# Shaping a helical minibinder against a plant protein domain

Our starting design is a 90-residue minibinder that rests its second, third and fourth helices against the loops and strands of its target, a xylanase inhibitor N-terminal domain-containing protein from flowering plants (Mesangiospermae).

Target sequence: MVLKLAPLLAVVFLLTGHGSAARCRDNKPRVQQTQVGFGEPPRFVVVVQNSCPMCPAVDVHINCGGFPQSLADPKVVMVIGYDDCVVNGGLPLAPLQKLSFNYTHERFGMSPKSWFLQCE

Starting binder: MPEDEAAAERRRRLLRELRRRLDPLIEEVRAERLRGGPGGPRAVRAEEAMREVLAEFYAEHPEFVNSDDPRVRAERYDLLRELSREIRRQ

Computed backbone of the complex, before any changes:
Amino acid sequence: MVLKLAPLLAVVFLLTGHGSAARCRDNKPRVQQTQVGFGEPPRFVVVVQNSCPMCPAVDVHINCGGFPQSLADPKVVMVIGYDDCVVNGGLPLAPLQKLSFNYTHERFGMSPKSWFLQCE
Amino acid sequence: MPEDEAAAERRRRLLRELRRRLDPLIEEVRAERLRGGPGGPRAVRAEEAMREVLAEFYAEHPEFVNSDDPRVRAERYDLLRELSREIRRQ
Repeated sequence: MVLKLAPLLAVVFLLTGHGSAARCRDNKPRVQQTQVGFGEPPRFVVVVQNSCPMCPAVDVHINCGGFPQSLADPKVVMVIGYDDCVVNGGLPLAPLQKLSFNYTHERFGMSPKSWFLQCE
Repeated sequence: MPEDEAAAERRRRLLRELRRRLDPLIEEVRAERLRGGPGGPRAVRAEEAMREVLAEFYAEHPEFVNSDDPRVRAERYDLLRELSREIRRQ
């Protein structure tokens, strides 16, 4: 009886995720935007963080609305289409690593869009 | 389709070109990370050089980065994943 339960538990773990991926399953990158200049136009700082404490995050994209490339350094954030910006050139953000940029313009909405966790 | 094959061949050529531009920088980043750690100032500067090459390549070939084609996305991810592994190789 106990041995039959052990195989079922092992199958459940395999079906619900991989060992390393399971440890960061819900760790989407954090995107924080803070107003730091209150003139006209305003100024904002955006911080993107890999929230996984174990695995690098690779090919991280954020929603950025109509953010124009002229407002930011493409090495830090590259506008690749409407509502799609790649951060860090898609290169890995180390576990918990933060990357930031700022812009002076009316606020653009920004949030995590896509990423891969490299837990191997 | 011949168009799909030609597009795939062009994409492979672009990825080989990008990789050739990155190869010496990958070795520099790896060496500096081993010597002074991943956050050391030399490793950080070498990584900035890699980002500059990527930004220049994206500007030259915007279709590679702004495509909704899942094959293009998968190939871009595969490249970046491989770079990550090489940089971290002991």

Helix 2 runs past the target's Pro74, Lys75 and Met78 and along its loop from Asn88 to Leu91. Helix 3 meets target Ile80, while helix 4 faces target Val58, Asp59, Pro92, Phe116 and Gln118. All structures and binding effects here are computed, with no experimental test behind them. Each trial changes the best design so far, the parent, and is judged against it.

## Helix 4 beside target Leu91 and Pro92

What is your verdict on L83V: a help, a hindrance, or neither? A predicted hindrance. The binder's Leu83 only grazes target Leu91, yet with valine no convincing complex emerges. So light a contact hardly explains the loss, though valine's branching near the backbone may suit the helix less well.

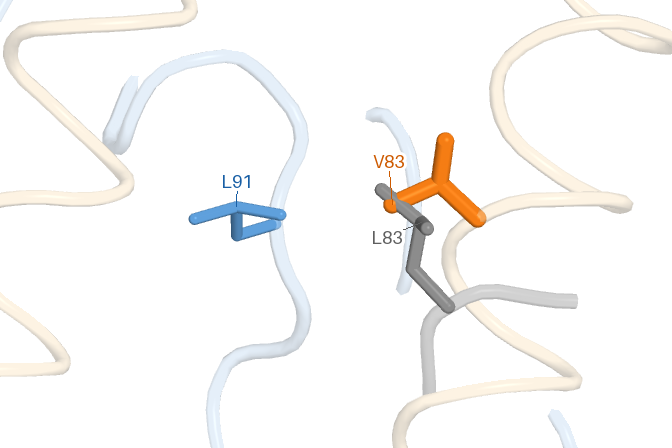
L83V is overlaid on the parent's pose, with the old side chain gray, the new one orange and target Leu91 blue. These views use one predicted model apiece and draw its polar contacts as dashes; the text goes by what most predictions agree on, which may be fewer bonds.

Up, down, or flat: where does S84E take binding? Far down, by prediction. The binder's Ser84 sits against target Pro92 and hydrogen-bonds to target Gln118, whereas the glutamate variant cannot be placed reliably. A longer, charged side chain probably fits poorly where a small hydroxyl sat.

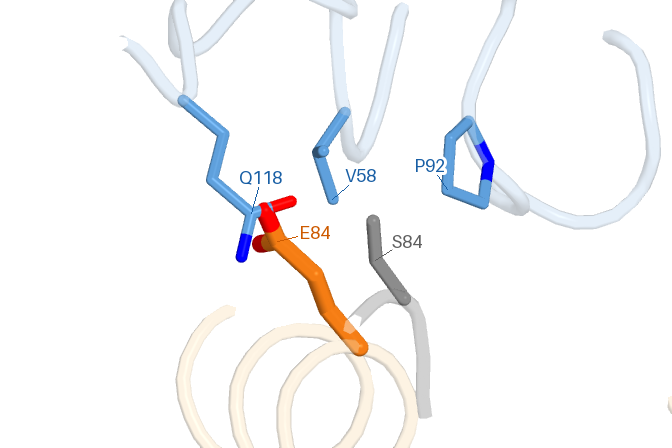
S84E is overlaid on the parent's pose near target Val58, Pro92 and Gln118.

## Helix 2 and the loop around target Gly89

What is the outcome of R20E/D23E/G39R/L54M? A large predicted improvement, and all four changes pass into the new parent. Binder positions 20, 23 and 39 make no lasting contact with the target before or after. Met54 lies against target Gly89 and Leu91, as Leu54 did. Elsewhere, binder Leu80 now reaches target Leu91, and binder Arg88 meets target Pro56. Flexible methionine may let the helices settle more closely, but we cannot separate its effect from the other three.

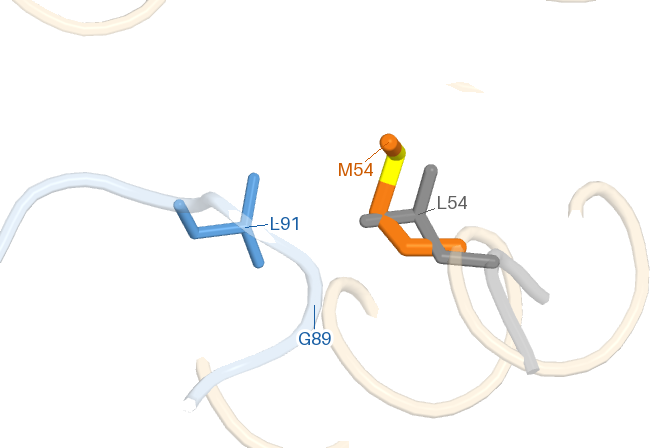
L54M is shown beside target Gly89 and Leu91.

Suppose we introduce M50F/Y58I/N66S/R76F: what happens to binding? It is expected to weaken greatly, and no dependable pose remains. In the parent, Tyr58 covers target Met78, Val86 and Gly89 and hydrogen-bonds to that glycine's backbone, while Arg76 forms a salt bridge with target Asp59. Isoleucine and phenylalanine can supply neither bond. That may be the cost, although the binder's Met50, on target Leu91, and Asn66, on target Ile80, are replaced too.

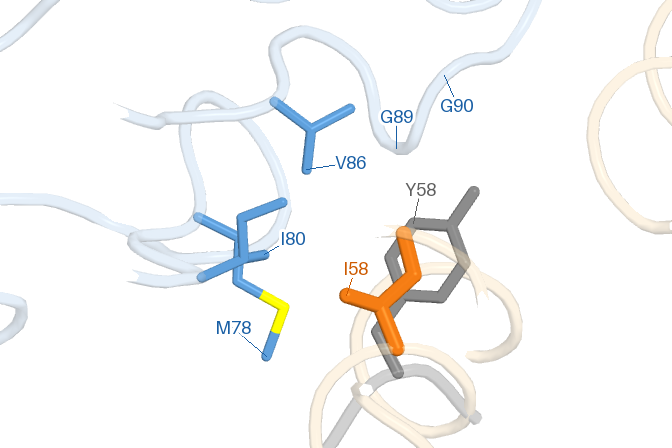
Y58I is overlaid on the parent's pose among target Met78, Ile80, Val86, Gly89 and Gly90.

## Around target Pro92 and Gln118

Would you call M50I/M54K/N66M/S84R a gain or a loss? Seemingly a heavy loss, with no clear placement in the model. The binder's Met50 and Met54 both touched target Leu91, and lysine brings a charge to that nonpolar patch. Binder Asn66, beside target Ile80, loses its amide, and bulky arginine replaces the serine at target Pro92 and Gln118. Any of these could contribute.

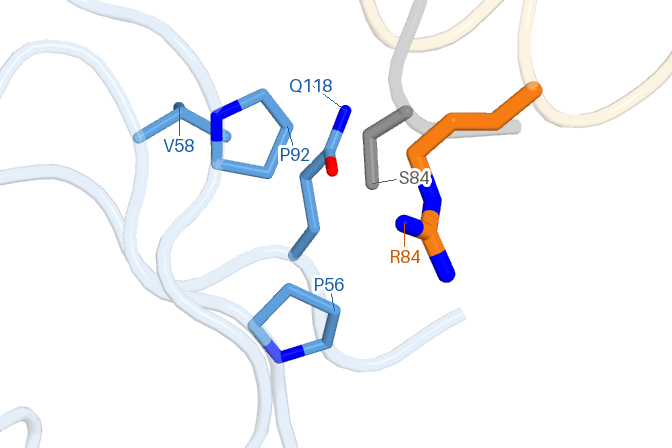
S84R is shown with target Pro56, Val58, Pro92 and Gln118.

Will S84N bind worse, better, or about equally? Far worse, the prediction says. Asparagine is neutral and can hydrogen-bond, yet serine's contacts with target Pro92 and Gln118 give way to an uncertain pose. Charge alone therefore seems not to be the trouble at this position.

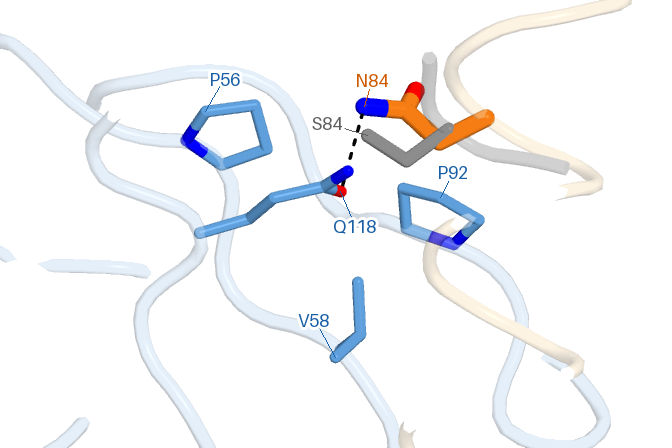
S84N is shown near target Pro56, Val58, Pro92 and Gln118.

And S84Q: a help, a hindrance, or neither? A severe hindrance to predicted binding. Glutamine carries its amide one carbon farther out, and again the binder finds no settled position. Every replacement tried is larger than serine, which suggests that room beside target Pro92 and Gln118 is limited.

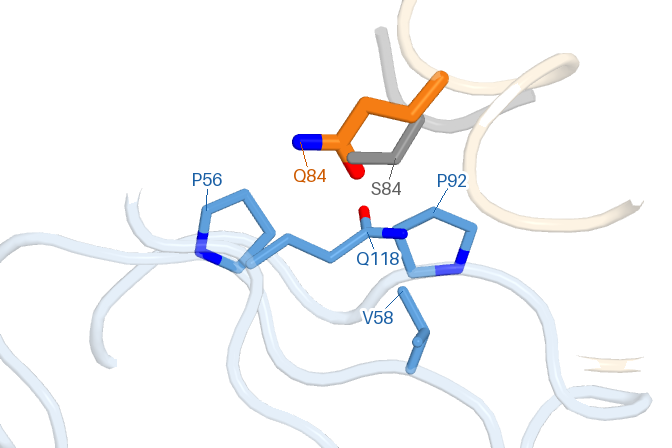
S84Q is shown among target Pro56, Val58, Pro92 and Gln118.

## Helix 4 over target Val58 and Asp59

Does Y77Q send binding up, down, or leave it flat? Sharply up, as computed, and this variant becomes the parent. The binder's Tyr77 leaned on target Val58 and Phe116. Gln77 gives up Val58, keeps Phe116, and both touches and hydrogen-bonds to target Asp59. Binder Arg81 also gains contact with target Phe116. An amide that donates a hydrogen bond to the nearby carboxylate plausibly suits this partly polar surface better than a large ring.

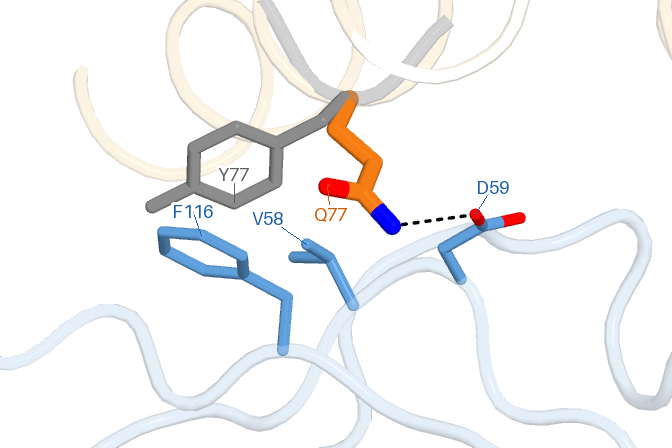
Y77Q is shown with target Val58, Asp59 and Phe116.

What outcome do you expect from L80F? A large reduction in predicted binding. The binder's Leu80 nestles among target Val58, Asp59, Gly90 and Leu91. With phenylalanine the binder shifts, and the ring lands on target Met78, Val86 and Gly89. Binder Gln77 loses its bond to target Asp59 and its contact with target Phe116, and binder Arg51 leaves target Leu91. The ring seems too bulky for leucine's niche, so it finds new contacts at the expense of the wider fit.

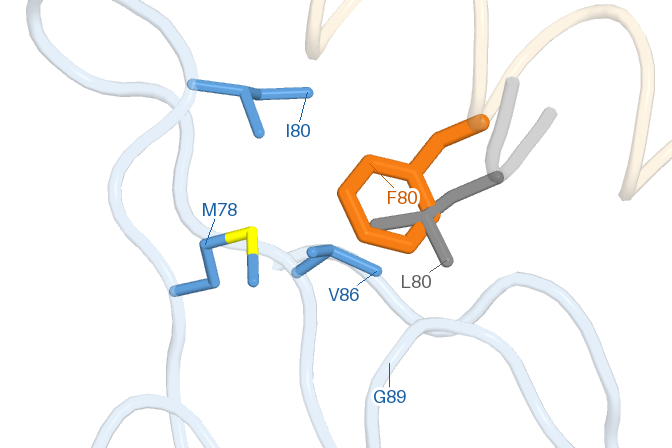
L80F is shown near target Met78, Ile80, Val86 and Gly89, with the parent overlaid on the new pose.

## Along helix 2, from target Lys75 to Met78

Imagine E48W in the binder: how would binding respond? It would probably weaken a great deal, as the model yields no trustworthy complex. The binder's Glu48 lies against target Lys75. Tryptophan removes a negative charge beside that lysine and adds considerable bulk, and either could be responsible.

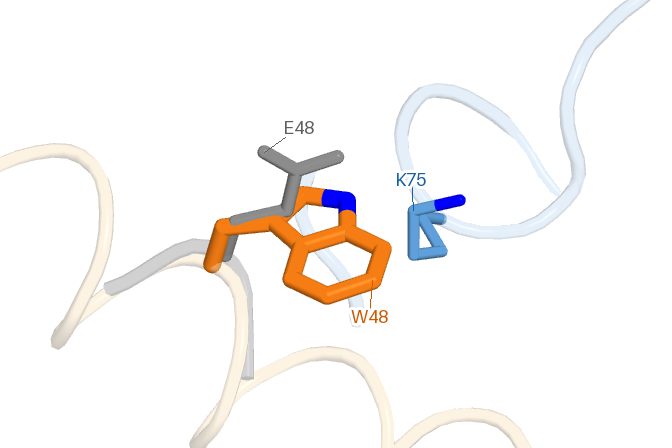
E48W is overlaid on the parent's pose beside target Lys75.

Is M50L/E52R/R71E/Q77Y a gain or a loss, in your view? A large predicted loss, leaving the pose unresolved. Restoring tyrosine removes the glutamine that bonds to target Asp59, reversing a favorable change. Arginine in place of binder Glu52 may also repel target Lys75. Binder Met50 touched target Leu91 and binder Arg71 had no persistent contact, but the share of each change is unknown.

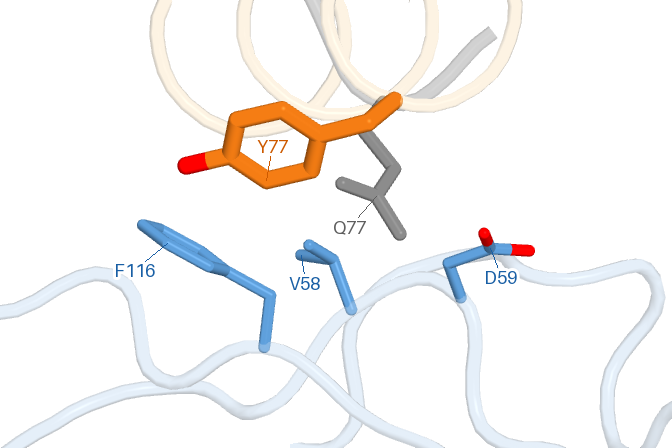
Q77Y is shown with target Val58, Asp59 and Phe116.

Is M54G going to bind better, worse, or much the same? Much worse, by prediction, with no stable placement found. Glycine removes the side chain that covered target Gly89 and Leu91, and it tends to loosen helices. Both the packing and its support may suffer.

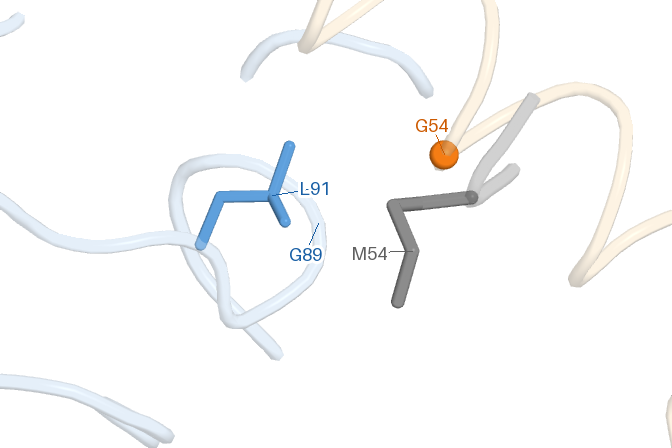
M54G is shown beside target Gly89 and Leu91.

How would you judge A59S: help, hindrance, or neither? Neither, really, in the model, so the parent stays. Alanine and serine alike only brush target Met78, which may be why the added hydroxyl matters little. Binder Gln77 loses its contact with target Phe116 at no evident cost.

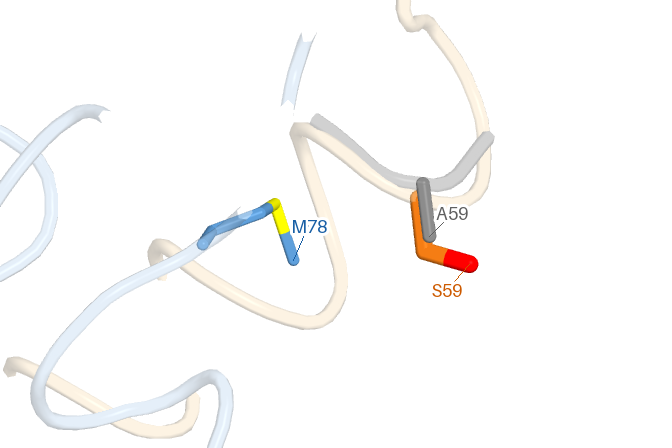
A59S is shown next to target Met78.

## Across the faces of helices 2 and 4

Up, down, or flat for R51M/E52D/Y58D/L83S? Steeply down, as predicted binding goes, and without a credible pose. The binder's Arg51 lay along target Lys75, Asn88 and Leu91, making a hydrogen bond to Asn88 that methionine cannot reproduce. Aspartate at binder position 58 swaps a ring for a charge beside the target's nonpolar Met78 and Val86. These are likely causes, though the side chains facing target Lys75 from position 52 and target Leu91 from position 83 also shrink.

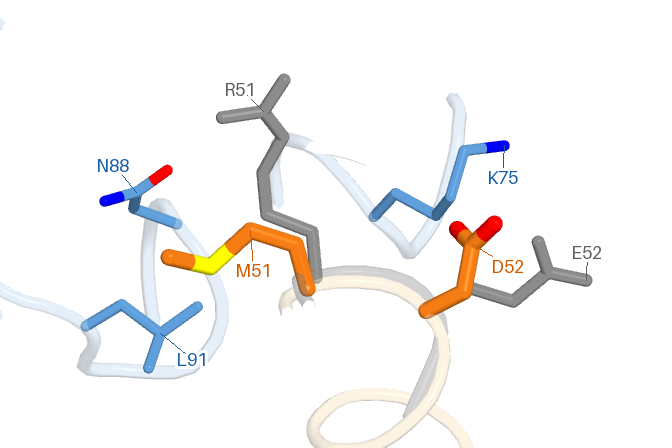
R51M/E52D is overlaid on the parent's pose near target Lys75, Asn88 and Leu91.

What comes of R51N/N66S/L80A/R88A? A large computed reduction, with no well-defined complex. All four side chains get shorter. In the parent, Arg51 bonds to target Asn88, Asn66 meets target Ile80, Leu80 fills the niche by target Val58 and Leu91, and Arg88 touches target Pro56 and bonds to target Gln118. The replacements probably fall short of these partners, but none can be blamed alone.

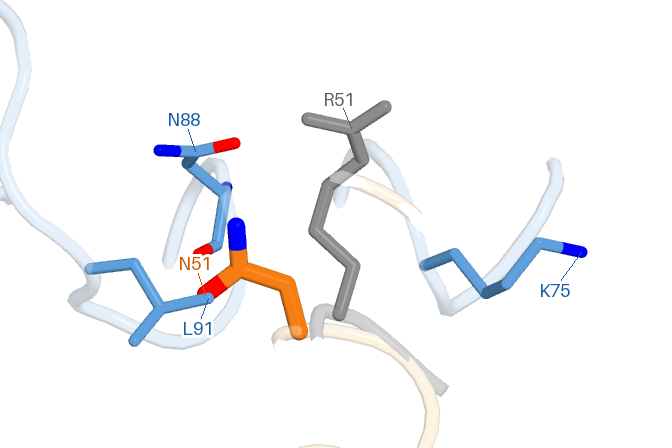
R51N is overlaid on the parent's pose near target Lys75, Asn88 and Leu91.

Suppose we make A55Q: what happens to binding? Little change is predicted, and the parent is kept. The binder's Ala55 touches target Pro74 and Lys75, while Gln55 retains only Pro74. There seems to be room for a longer polar side chain, but no reward for it.

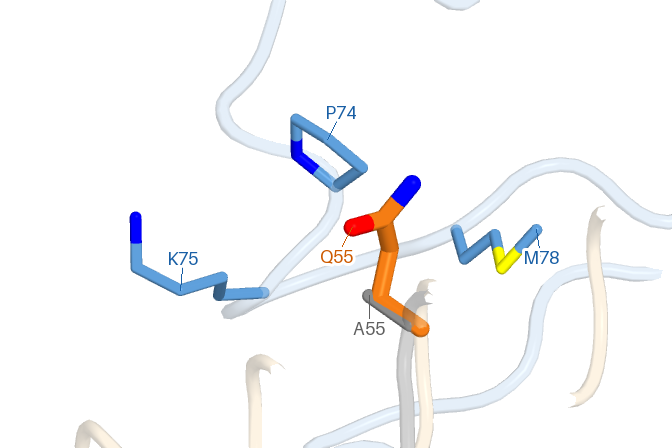
A55Q is shown with target Pro74, Lys75 and Met78.

Would you count M50F/A59Y/R76Y/Q77I as a gain or a loss? A major loss in the model, which cannot seat the variant with any certainty. Replacing binder Arg76 and Gln77 removes both the salt bridge and the hydrogen bond to target Asp59, possibly leaving its charge without a partner. The new rings at binder positions 50 and 59 might also crowd target Leu91 and Met78.

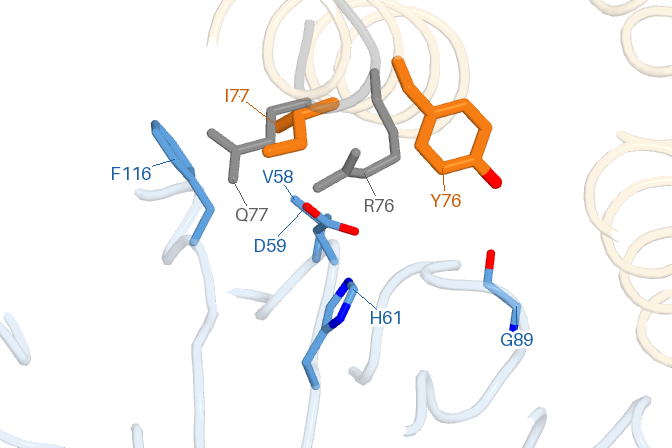
R76Y/Q77I is overlaid on the parent's pose among target Val58, Asp59, His61, Gly89 and Phe116.

## The interface as a whole

The best design carries R20E/D23E/G39R/L54M/Y77Q. It is predicted to bind far better than the start, through a confidently modelled interface.

Final binder: MPEDEAAAERRRRLLRELRERLEPLIEEVRAERLRGGPRGPRAVRAEEAMREVMAEFYAEHPEFVNSDDPRVRAERQDLLRELSREIRRQ

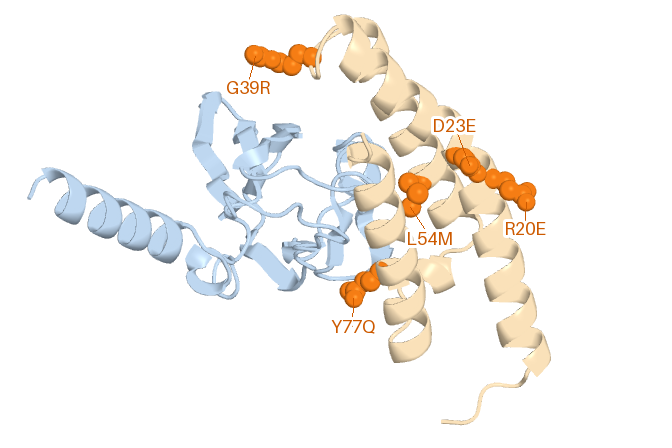
The whole final complex shows the target in pale blue, the binder in pale orange and the side chains that differ from the start as orange spheres.

So what does this target want from a binder? On helix 4, single changes show that the predictions favor glutamine over tyrosine at 77, where it bonds to target Asp59, leucine over phenylalanine at 80, and a small serine at 84 beside target Pro92 and Gln118. Leucine also fares better than valine at 83. On helix 2, they favor keeping Glu48 by target Lys75 and a substantial nonpolar side chain, such as methionine, at 54 over target Gly89 and Leu91.

Other preferences rest on contacts and grouped changes, so hold them more loosely. They include the binder's Tyr58, with its ring on target Met78 and Val86 and its bond to the backbone of target Gly89, and Met50 on target Leu91. Binder Glu52 flanks target Lys75, binder Val65 and Asn66 cover target Ile80, and arginines at 51, 76 and 88 reach target Asn88, Asp59 and Gln118, respectively.

Binder positions 55 and 59 tolerate the polar replacements tried. Elsewhere, the predictions argue against enlarging 84, putting bulky rings at 48 or 80, cutting 54 back to glycine, or stripping target Asp59 of its polar partners.